User: The target is a bacterial hemerythrin-like domain-containing protein.

Target sequence: MQPIEPLMREHRLILRMVELMRRELERLRSNVAVDPEFAFVDPAFIDLAVDFLRTYADRCHHGKEEELLFAALAGRDLQSDLKKLLEELIEEHERAREYTRELIRAKEAYLREEKEAVNRVLCYLDKLTAMYPKHIIKEDQHFFIPLMEYFSPEEKEALLAQMWDFDRQLIHERYEEVVAGVENRRACRL

Starting binder: SARRYLEDLAREFAREHGIPEEDVFDLAQMFADFARELRERNPGKDFRDITVDDVRDFYFERNQ

This is the structural model for those sequences.
């Protein structure tokens, strides 16, 4: 099994979530066009989508890409087009993090009934749903497959084992964070 | 605001009829359709005039 196969499998689930986000975007756009006063954002869906993007798409998926795959390329003499793609992919990971943060802020502004909040929710849903499919095509079709020529069979096997170890640790990290979050919130109660 | 009022109304309706919390948003958006219709037919009416009894009648007529 190639070390990129778990990453490409994860792309399929990410695209399913992105499709749900796109449907929410279109529902909201349609309602705004009919009557903005009654065009409601679904905050529970936004929270769920953001949790997925931060945990599954970013901590898990981008974490394996950046901490394992991209780190293993350090010091290698990459072909110039792959080097350019690597730089673009890293920038796009950071931009996805930024857009996800702004979507949260827009949702919170919406709950506070701030005037332009709905437009900001639309903006960042649009940016995320446009960006992720293009990013995934770039990785699946133009980056991952050629990149495998830079690794020996032994290095590929080690990367794959590291991907599995990374995944096995995430459930423990996630629920450590959940518990710590509850502890912190309740410590701030009087 | 229309959102807060209609969400509160939808939660009250959901508790009364055993509808799960996850469906409250869809109910609130459905009740917004009712509020638009009411305003169109009765200029001077507002979403604040809508009661739980009104949305109960609307809901069961629509979902029968």
């Amino acid at each position: 099994m190639q070390p990129i196969e778990p990453l490409m499998r994860e792309h399929r689930l990410i695209l399913r979530m992105v499709e749900l986000m796109r449907r929410e975007l279109e529902r909201l756009r349609s309602n705004v066009a009919v009557d903005p006063e009654f065009a409601f954002v679904d905050p529970a869906f936004i929270d769920l989508a953001v949790d997925f993007l931060r945990t599954y798409a970013d901590r898990c998926h981008h974490g394996k890409e950046e901490e394992l795959l991209f780190a293993a390329l350090a010091g290698r003499d990459l072909q110039s087009d792959l080097k350019k793609l690597l730089e673009e992919l890293i920038e796009e990971h950071e931009r996805a993090r930024e857009y996800t943060r702004e979507l949260i802020r827009a949702k919170e502004a919406y709950l506070r009934e701030e005037k332009e909040a709905v437009n900001r929710v639309l903006c960042y849903l649009d940016k995320l749903t446009a960006m992720y499919p293009k990013h995934i095509i770039k990785e699946d079709q133009h980056f991952f497959i050629p990149l495998m020529e830079y690794f020996s069979p032994e290095e590929k096997e080690a990367l794959l084992a590291q991907m599995w170890d990374f995944d096995r640790q995430l459930i423990h990290e996630r629920y450590e964070e959940v518990v710590a979050g509850v502890e912190n919130r309740r410590a701030c109660r009087l | 605001s229309a959102r807060r009022y209609l969400e509160d109304l939808a939660r009250e309706f959901a508790r009364e009829h055993g509808i799960p919390e996850e469906d409250v948003f869809d109910l609130a958006q459905m009740f917004a359709d009712f509020a638009r219709e009411l305003r169109e037919r009765n200029p001077g009416k507002d979403f604040r005039d809508i009661t739980v009894d009104d949305v109960r009648d609307f809901y069961f007529e629509r979902n029968q």

Expert: Every structure and outcome here is predicted, and none is measured.

User: The starting binder is the first template. Its Arg3 rests against target Phe40 and Tyr110, and both Arg3 and Arg4 form salt bridges with target Glu113. Is the R3A, R4K mutant likely to gain or lose affinity?

Expert: It is predicted to lose affinity, and has no reliable bound structure. Lysine keeps its charge, so shortening Arg3 may be the costlier substitution, but the effects are not separated.

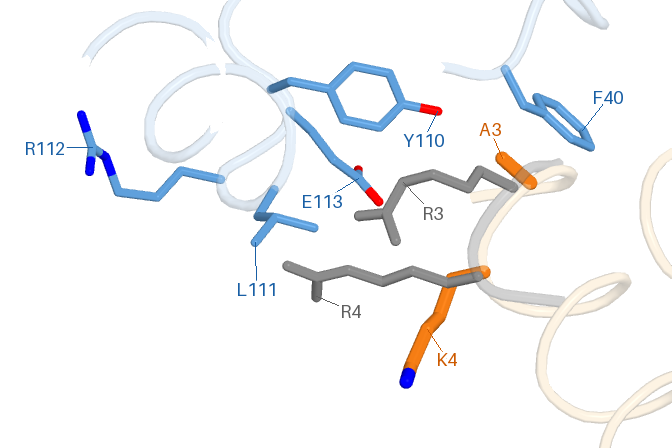
R3A and R4K overlaid on the template's pose near target Phe40, Tyr110 and Glu113, with old side chains gray, new ones orange and target residues blue. In every panel, a dashed line is a polar contact in that particular model; the text counts only contacts that most of the models share.

User: In binder helix 2, Phe25 touches target Arg27, Phe40, Val41 and Asp42, while Ala32 meets target Phe38 and Phe40. What do F25V and A32L do to the interaction?

Expert: They are predicted to loosen it greatly. The binder's placement becomes uncertain. Valine may leave a gap, and leucine may crowd the target's rings.

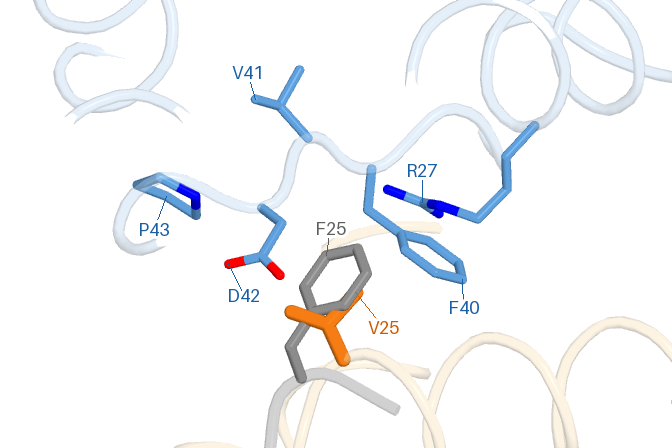
F25V beside target Arg27, Phe40, Val41 and Asp42.

User: Binder Ser1 hydrogen-bonds to target Glu113, and Leu6 in helix 1 contacts target Phe38 and Phe40. Would binding be better or worse after S1N and L6F?

Expert: Better, by prediction, and this becomes the template. Asn1 keeps the hydrogen bond and Phe6 lies against target Phe40, while binder Arg3 trades its salt bridge for a hydrogen bond to target Tyr110. Contact between aromatic rings may contribute.

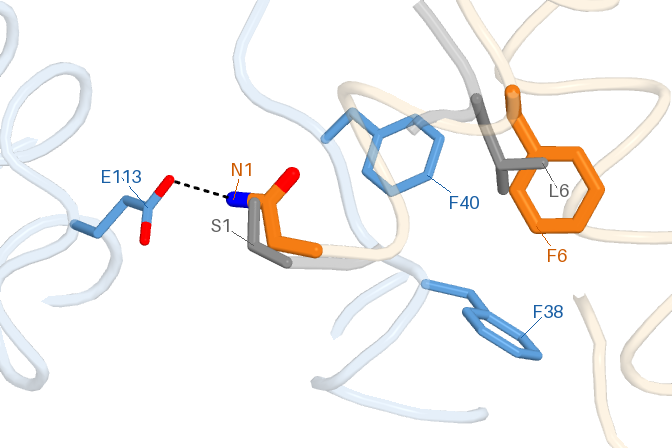
L6F and S1N with target Phe38, Phe40 and Glu113.

User: Binder Arg36, in helix 2, lies along target Val34, Asp35 and Phe38. Is R36Y worth synthesizing for tighter binding?

Expert: No, it is expected to bind far worse. No dependable complex emerges; perhaps a rigid ring cannot fit where flexible arginine does.

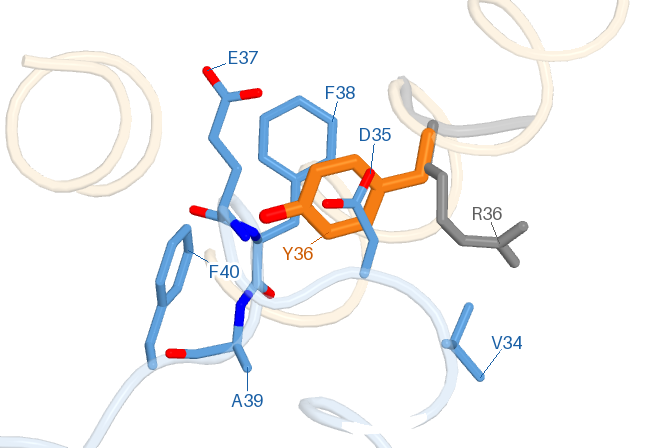
R36Y overlaid on the template's pose near target Val34, Asp35 and Phe38.

User: Binder Gln29 hydrogen-bonds to target Arg27, Asn31 and the backbone of Phe38 and Phe40. Is Q29E likely to gain or lose affinity?

Expert: A large loss is predicted, with no trustworthy pose. Glutamate has a similar shape but cannot donate hydrogen bonds as the amide does, and burying its charge is probably costly.

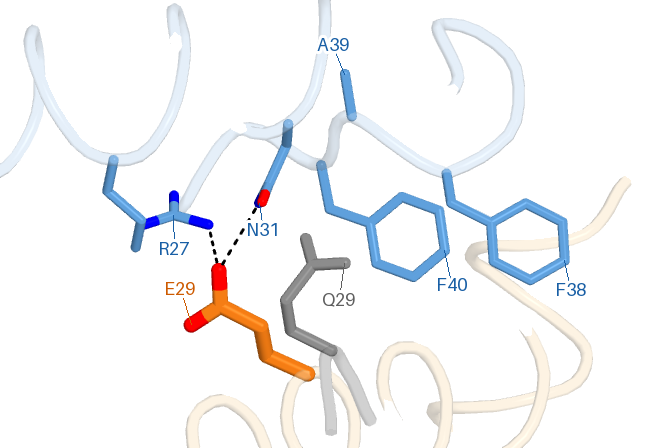
Q29E among target Arg27, Asn31, Phe38 and Phe40.

User: Binder Arg36 still touches target Val34, Asp35 and Phe38, and Phe47, in a binder loop, also reaches Phe38. What do R36L and F47Y do?

Expert: They tighten the modelled interaction, and both enter the template. Leu36 and Tyr47 each contact target Phe38. Leucine may suit that ring as a compact nonpolar partner, though either substitution could be responsible.

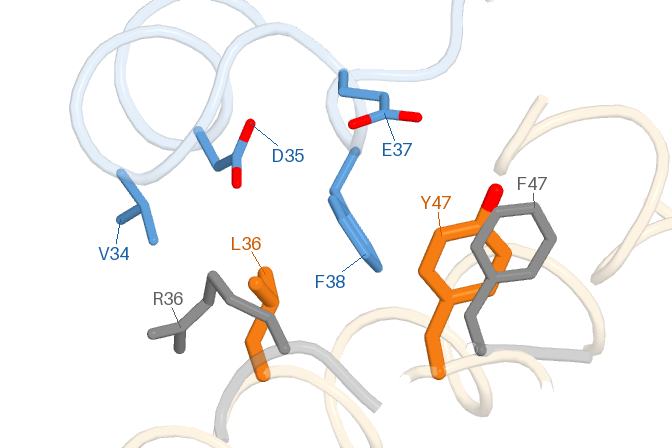
R36L and F47Y near target Val34, Asp35 and Phe38.

User: Binder Arg4 pairs with target Glu113, and binder Phe25 covers target Arg27 and Phe40 through Asp42. Would binding be better or worse after R4H and F25N?

Expert: Worse, according to the prediction. His4 hydrogen-bonds to Glu113 in place of the salt bridge, Asn25 reaches only Asp42, and binder Gln29 loses its bond to Arg27. Both substitutions plausibly cost something.

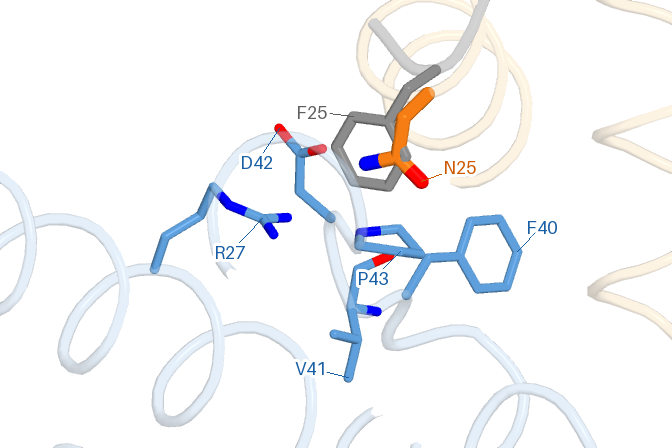
F25N beside target Arg27, Phe40 and Asp42.

User: Binder Ala35, in helix 2, only grazes target Phe38. Is A35F worth making for tighter binding?

Expert: Yes, predicted binding is far better, and the template now carries it. Phe35 settles against Phe38, probably filling space that alanine leaves empty. Binder Ala32 also regains contact with that target ring.

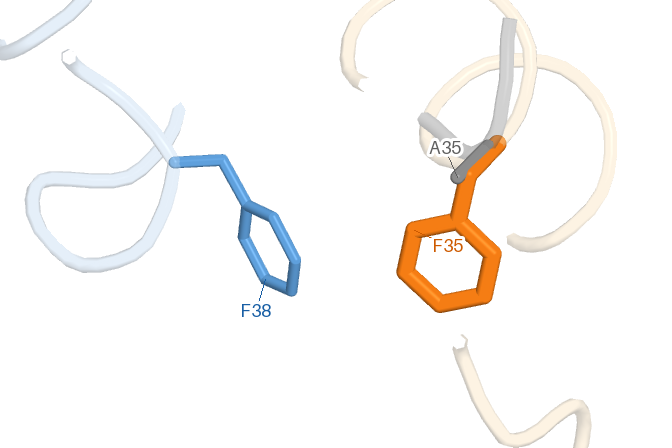
A35F next to target Phe38.

User: Binder Phe35 sits on target Phe38, and binder Phe25 on the patch around target Phe40. Is the F25H, F35L mutant likely to gain or lose affinity?

Expert: It is expected to lose a great deal, and its placement is unresolved. Histidine is more polar and leucine smaller than phenylalanine, so both patches may be less well covered.

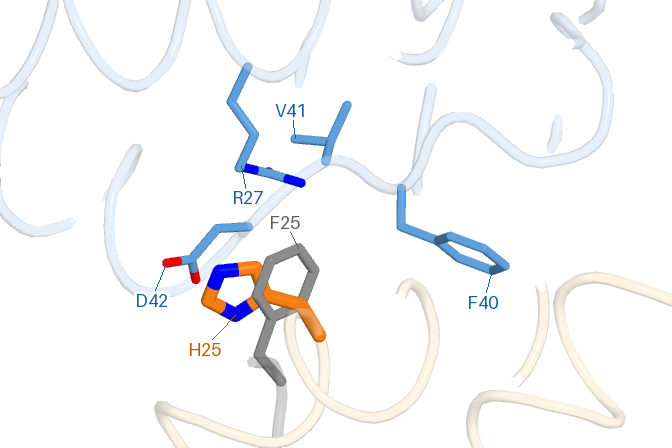
F25H with target Arg27, Phe40, Val41 and Asp42.

User: Binder Arg3 touches target Phe40 and hydrogen-bonds to target Tyr110, while binder Met30 makes no lasting contact. What do R3Y and M30E do to the interaction?

Expert: Nothing notable is predicted, so the template stays. Tyr3 contacts target Phe40, Pro43 and Tyr110, Glu30 remains uninvolved, and binder Asn1 loses its hydrogen bond. The ring seems able to replace arginine's packing.

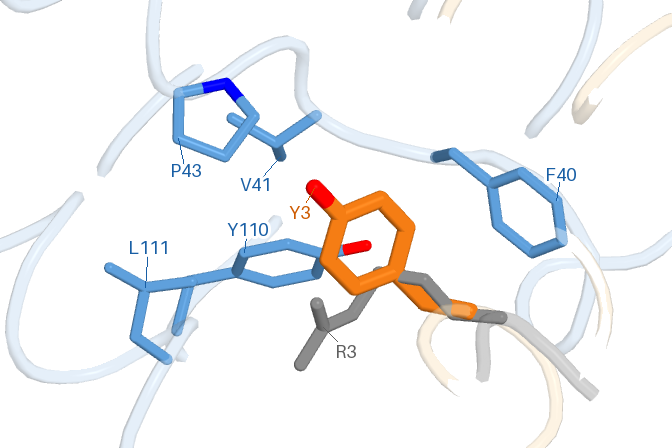
R3Y against target Phe40, Pro43 and Tyr110.

User: Binder Phe6 now touches target Phe38 and Phe40. Would binding be better or worse after F6L?

Expert: Worse, in the model. Leucine reaches the same rings, so its contacts alone do not explain the drop, although binder Gln29 loses its bond to target Asn31. This single reversal suggests that Phe6 contributes to the earlier gain.

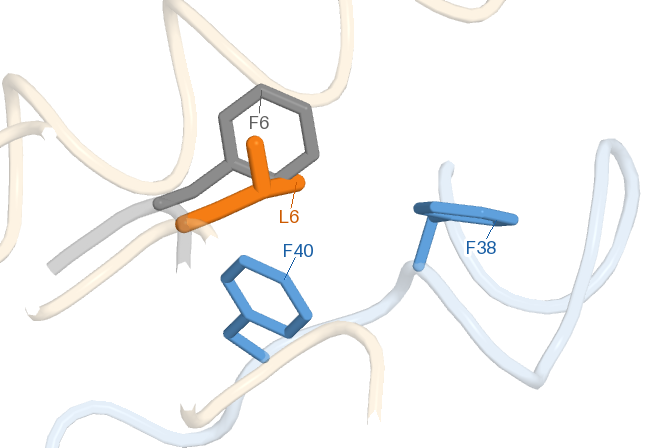
F6L beside target Phe38 and Phe40.

User: Binder Asn1 hydrogen-bonds to target Glu113, and Arg4 forms a salt bridge with it. Is the N1Y, R4E mutant worth synthesizing?

Expert: No, its computed binding is weaker. Tyr1 touches Glu113 without a hydrogen bond, and Glu4 puts a negative charge nearby, probably turning attraction into repulsion.

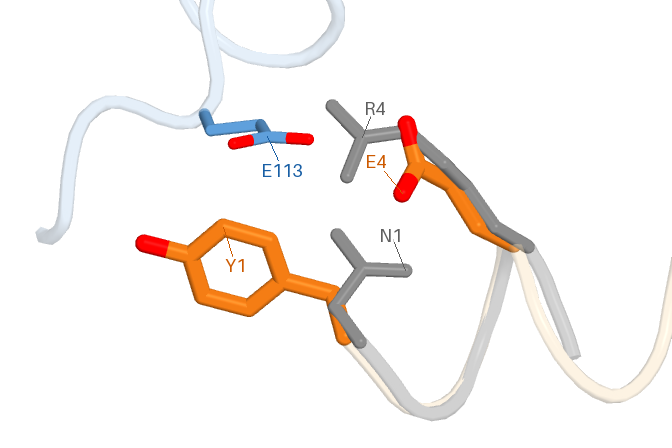
N1Y and R4E around target Glu113.

User: Binder Phe25 spans target Arg27 and Phe40 through Asp42, and binder Leu36 meets target Phe38. Are F25R and L36M likely to raise or lower affinity?

Expert: They are predicted to lower it sharply. Arg25 touches only target Pro43, and binder Gln29 loses its bond to Arg27. Met36 keeps Phe38 and adds target Val34, so the missing ring is the likelier cause.

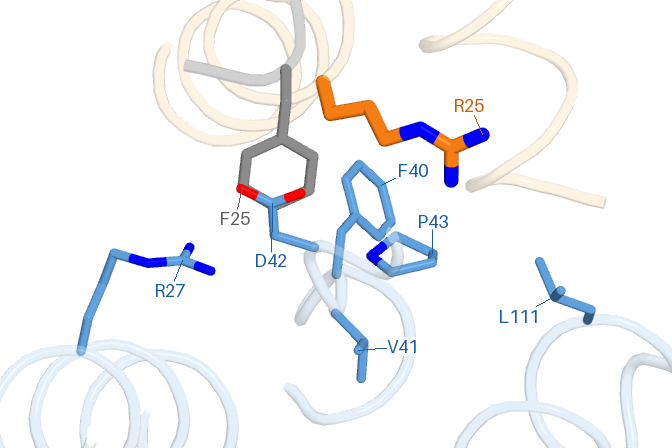
F25R near target Arg27, Phe40 and Pro43.

User: Binder Phe6 contacts target Phe38 and Phe40, and Arg39 in helix 2 forms a salt bridge with target Asp35. What do F6D and R39H do?

Expert: They greatly loosen the predicted interaction, leaving no credible bound arrangement. Aspartate would put charge against nonpolar rings, and mostly neutral histidine would probably give up the salt bridge.

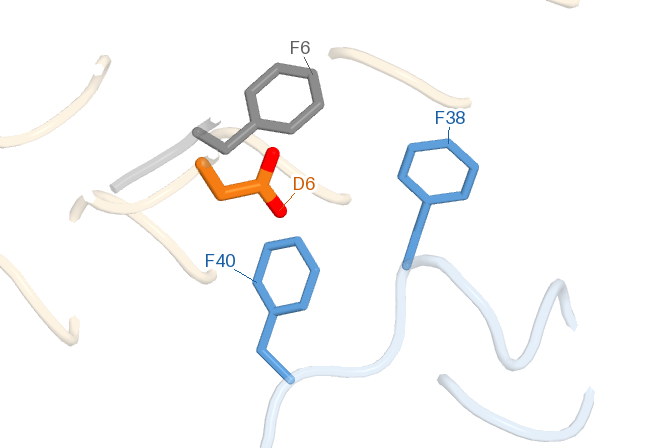
F6D overlaid on the template's pose beside target Phe38 and Phe40.

User: Binder Asn1 bonds to target Glu113, and binder Ala2 touches target Phe38 and Phe40. Would binding be better or worse after N1D and A2I?

Expert: Worse, as modelled. Asp1 brings a like charge close to Glu113, while Ile2 adds contact with target Glu37 and binder Ala32 parts from Phe38. Repulsion, crowding or both may be responsible.

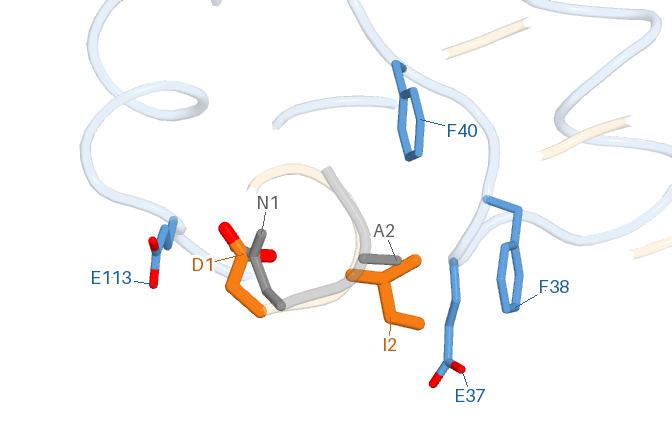
A2I and N1D with target Glu37, Phe38, Phe40 and Glu113.

User: Which design is best overall?

Expert: The template carrying S1N, L6F, A35F, R36L and F47Y. It is predicted to bind far better than the starting binder, and its interface is modelled with confidence.

Final sequence: NARRYFEDLAREFAREHGIPEEDVFDLAQMFADFFLELRERNPGKDYRDITVDDVRDFYFERNQ

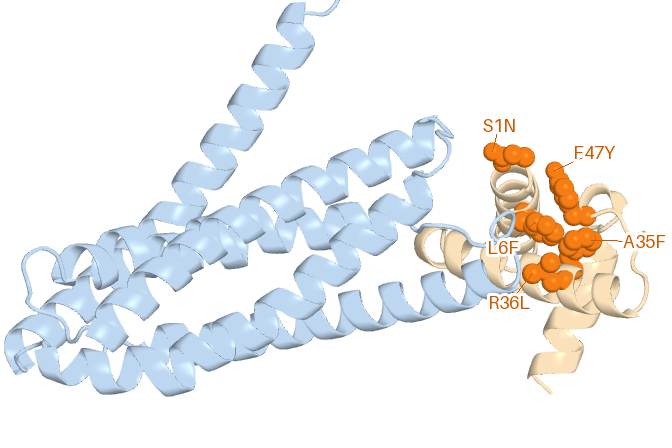
The whole final complex, with the target pale blue, the binder pale orange and side chains that differ from the start as orange spheres.

User: What does this target want from a binder?

Expert: The predictions favor enclosing the target's loop residues Phe38 and Phe40 in largely nonpolar side chains: phenylalanine at binder positions 6, 25 and 35, small alanines at 2 and 32, and Leu36 with Tyr47, which are supported only as a pair. Binder Gln29 supplies an amide for bonding to that loop's backbone, and position 3 accepts arginine or tyrosine against target Tyr110. At the edges, binder Asn1 and Arg4 complement target Glu113, and binder Arg39 pairs with target Asp35.

They disfavor glutamate at binder position 29, tyrosine at 36 and leucine at 6. Mutants that replace Phe25 or put an acid at 1, 4 or 6 are also predicted to bind worse, though each carries a second substitution that may share the blame.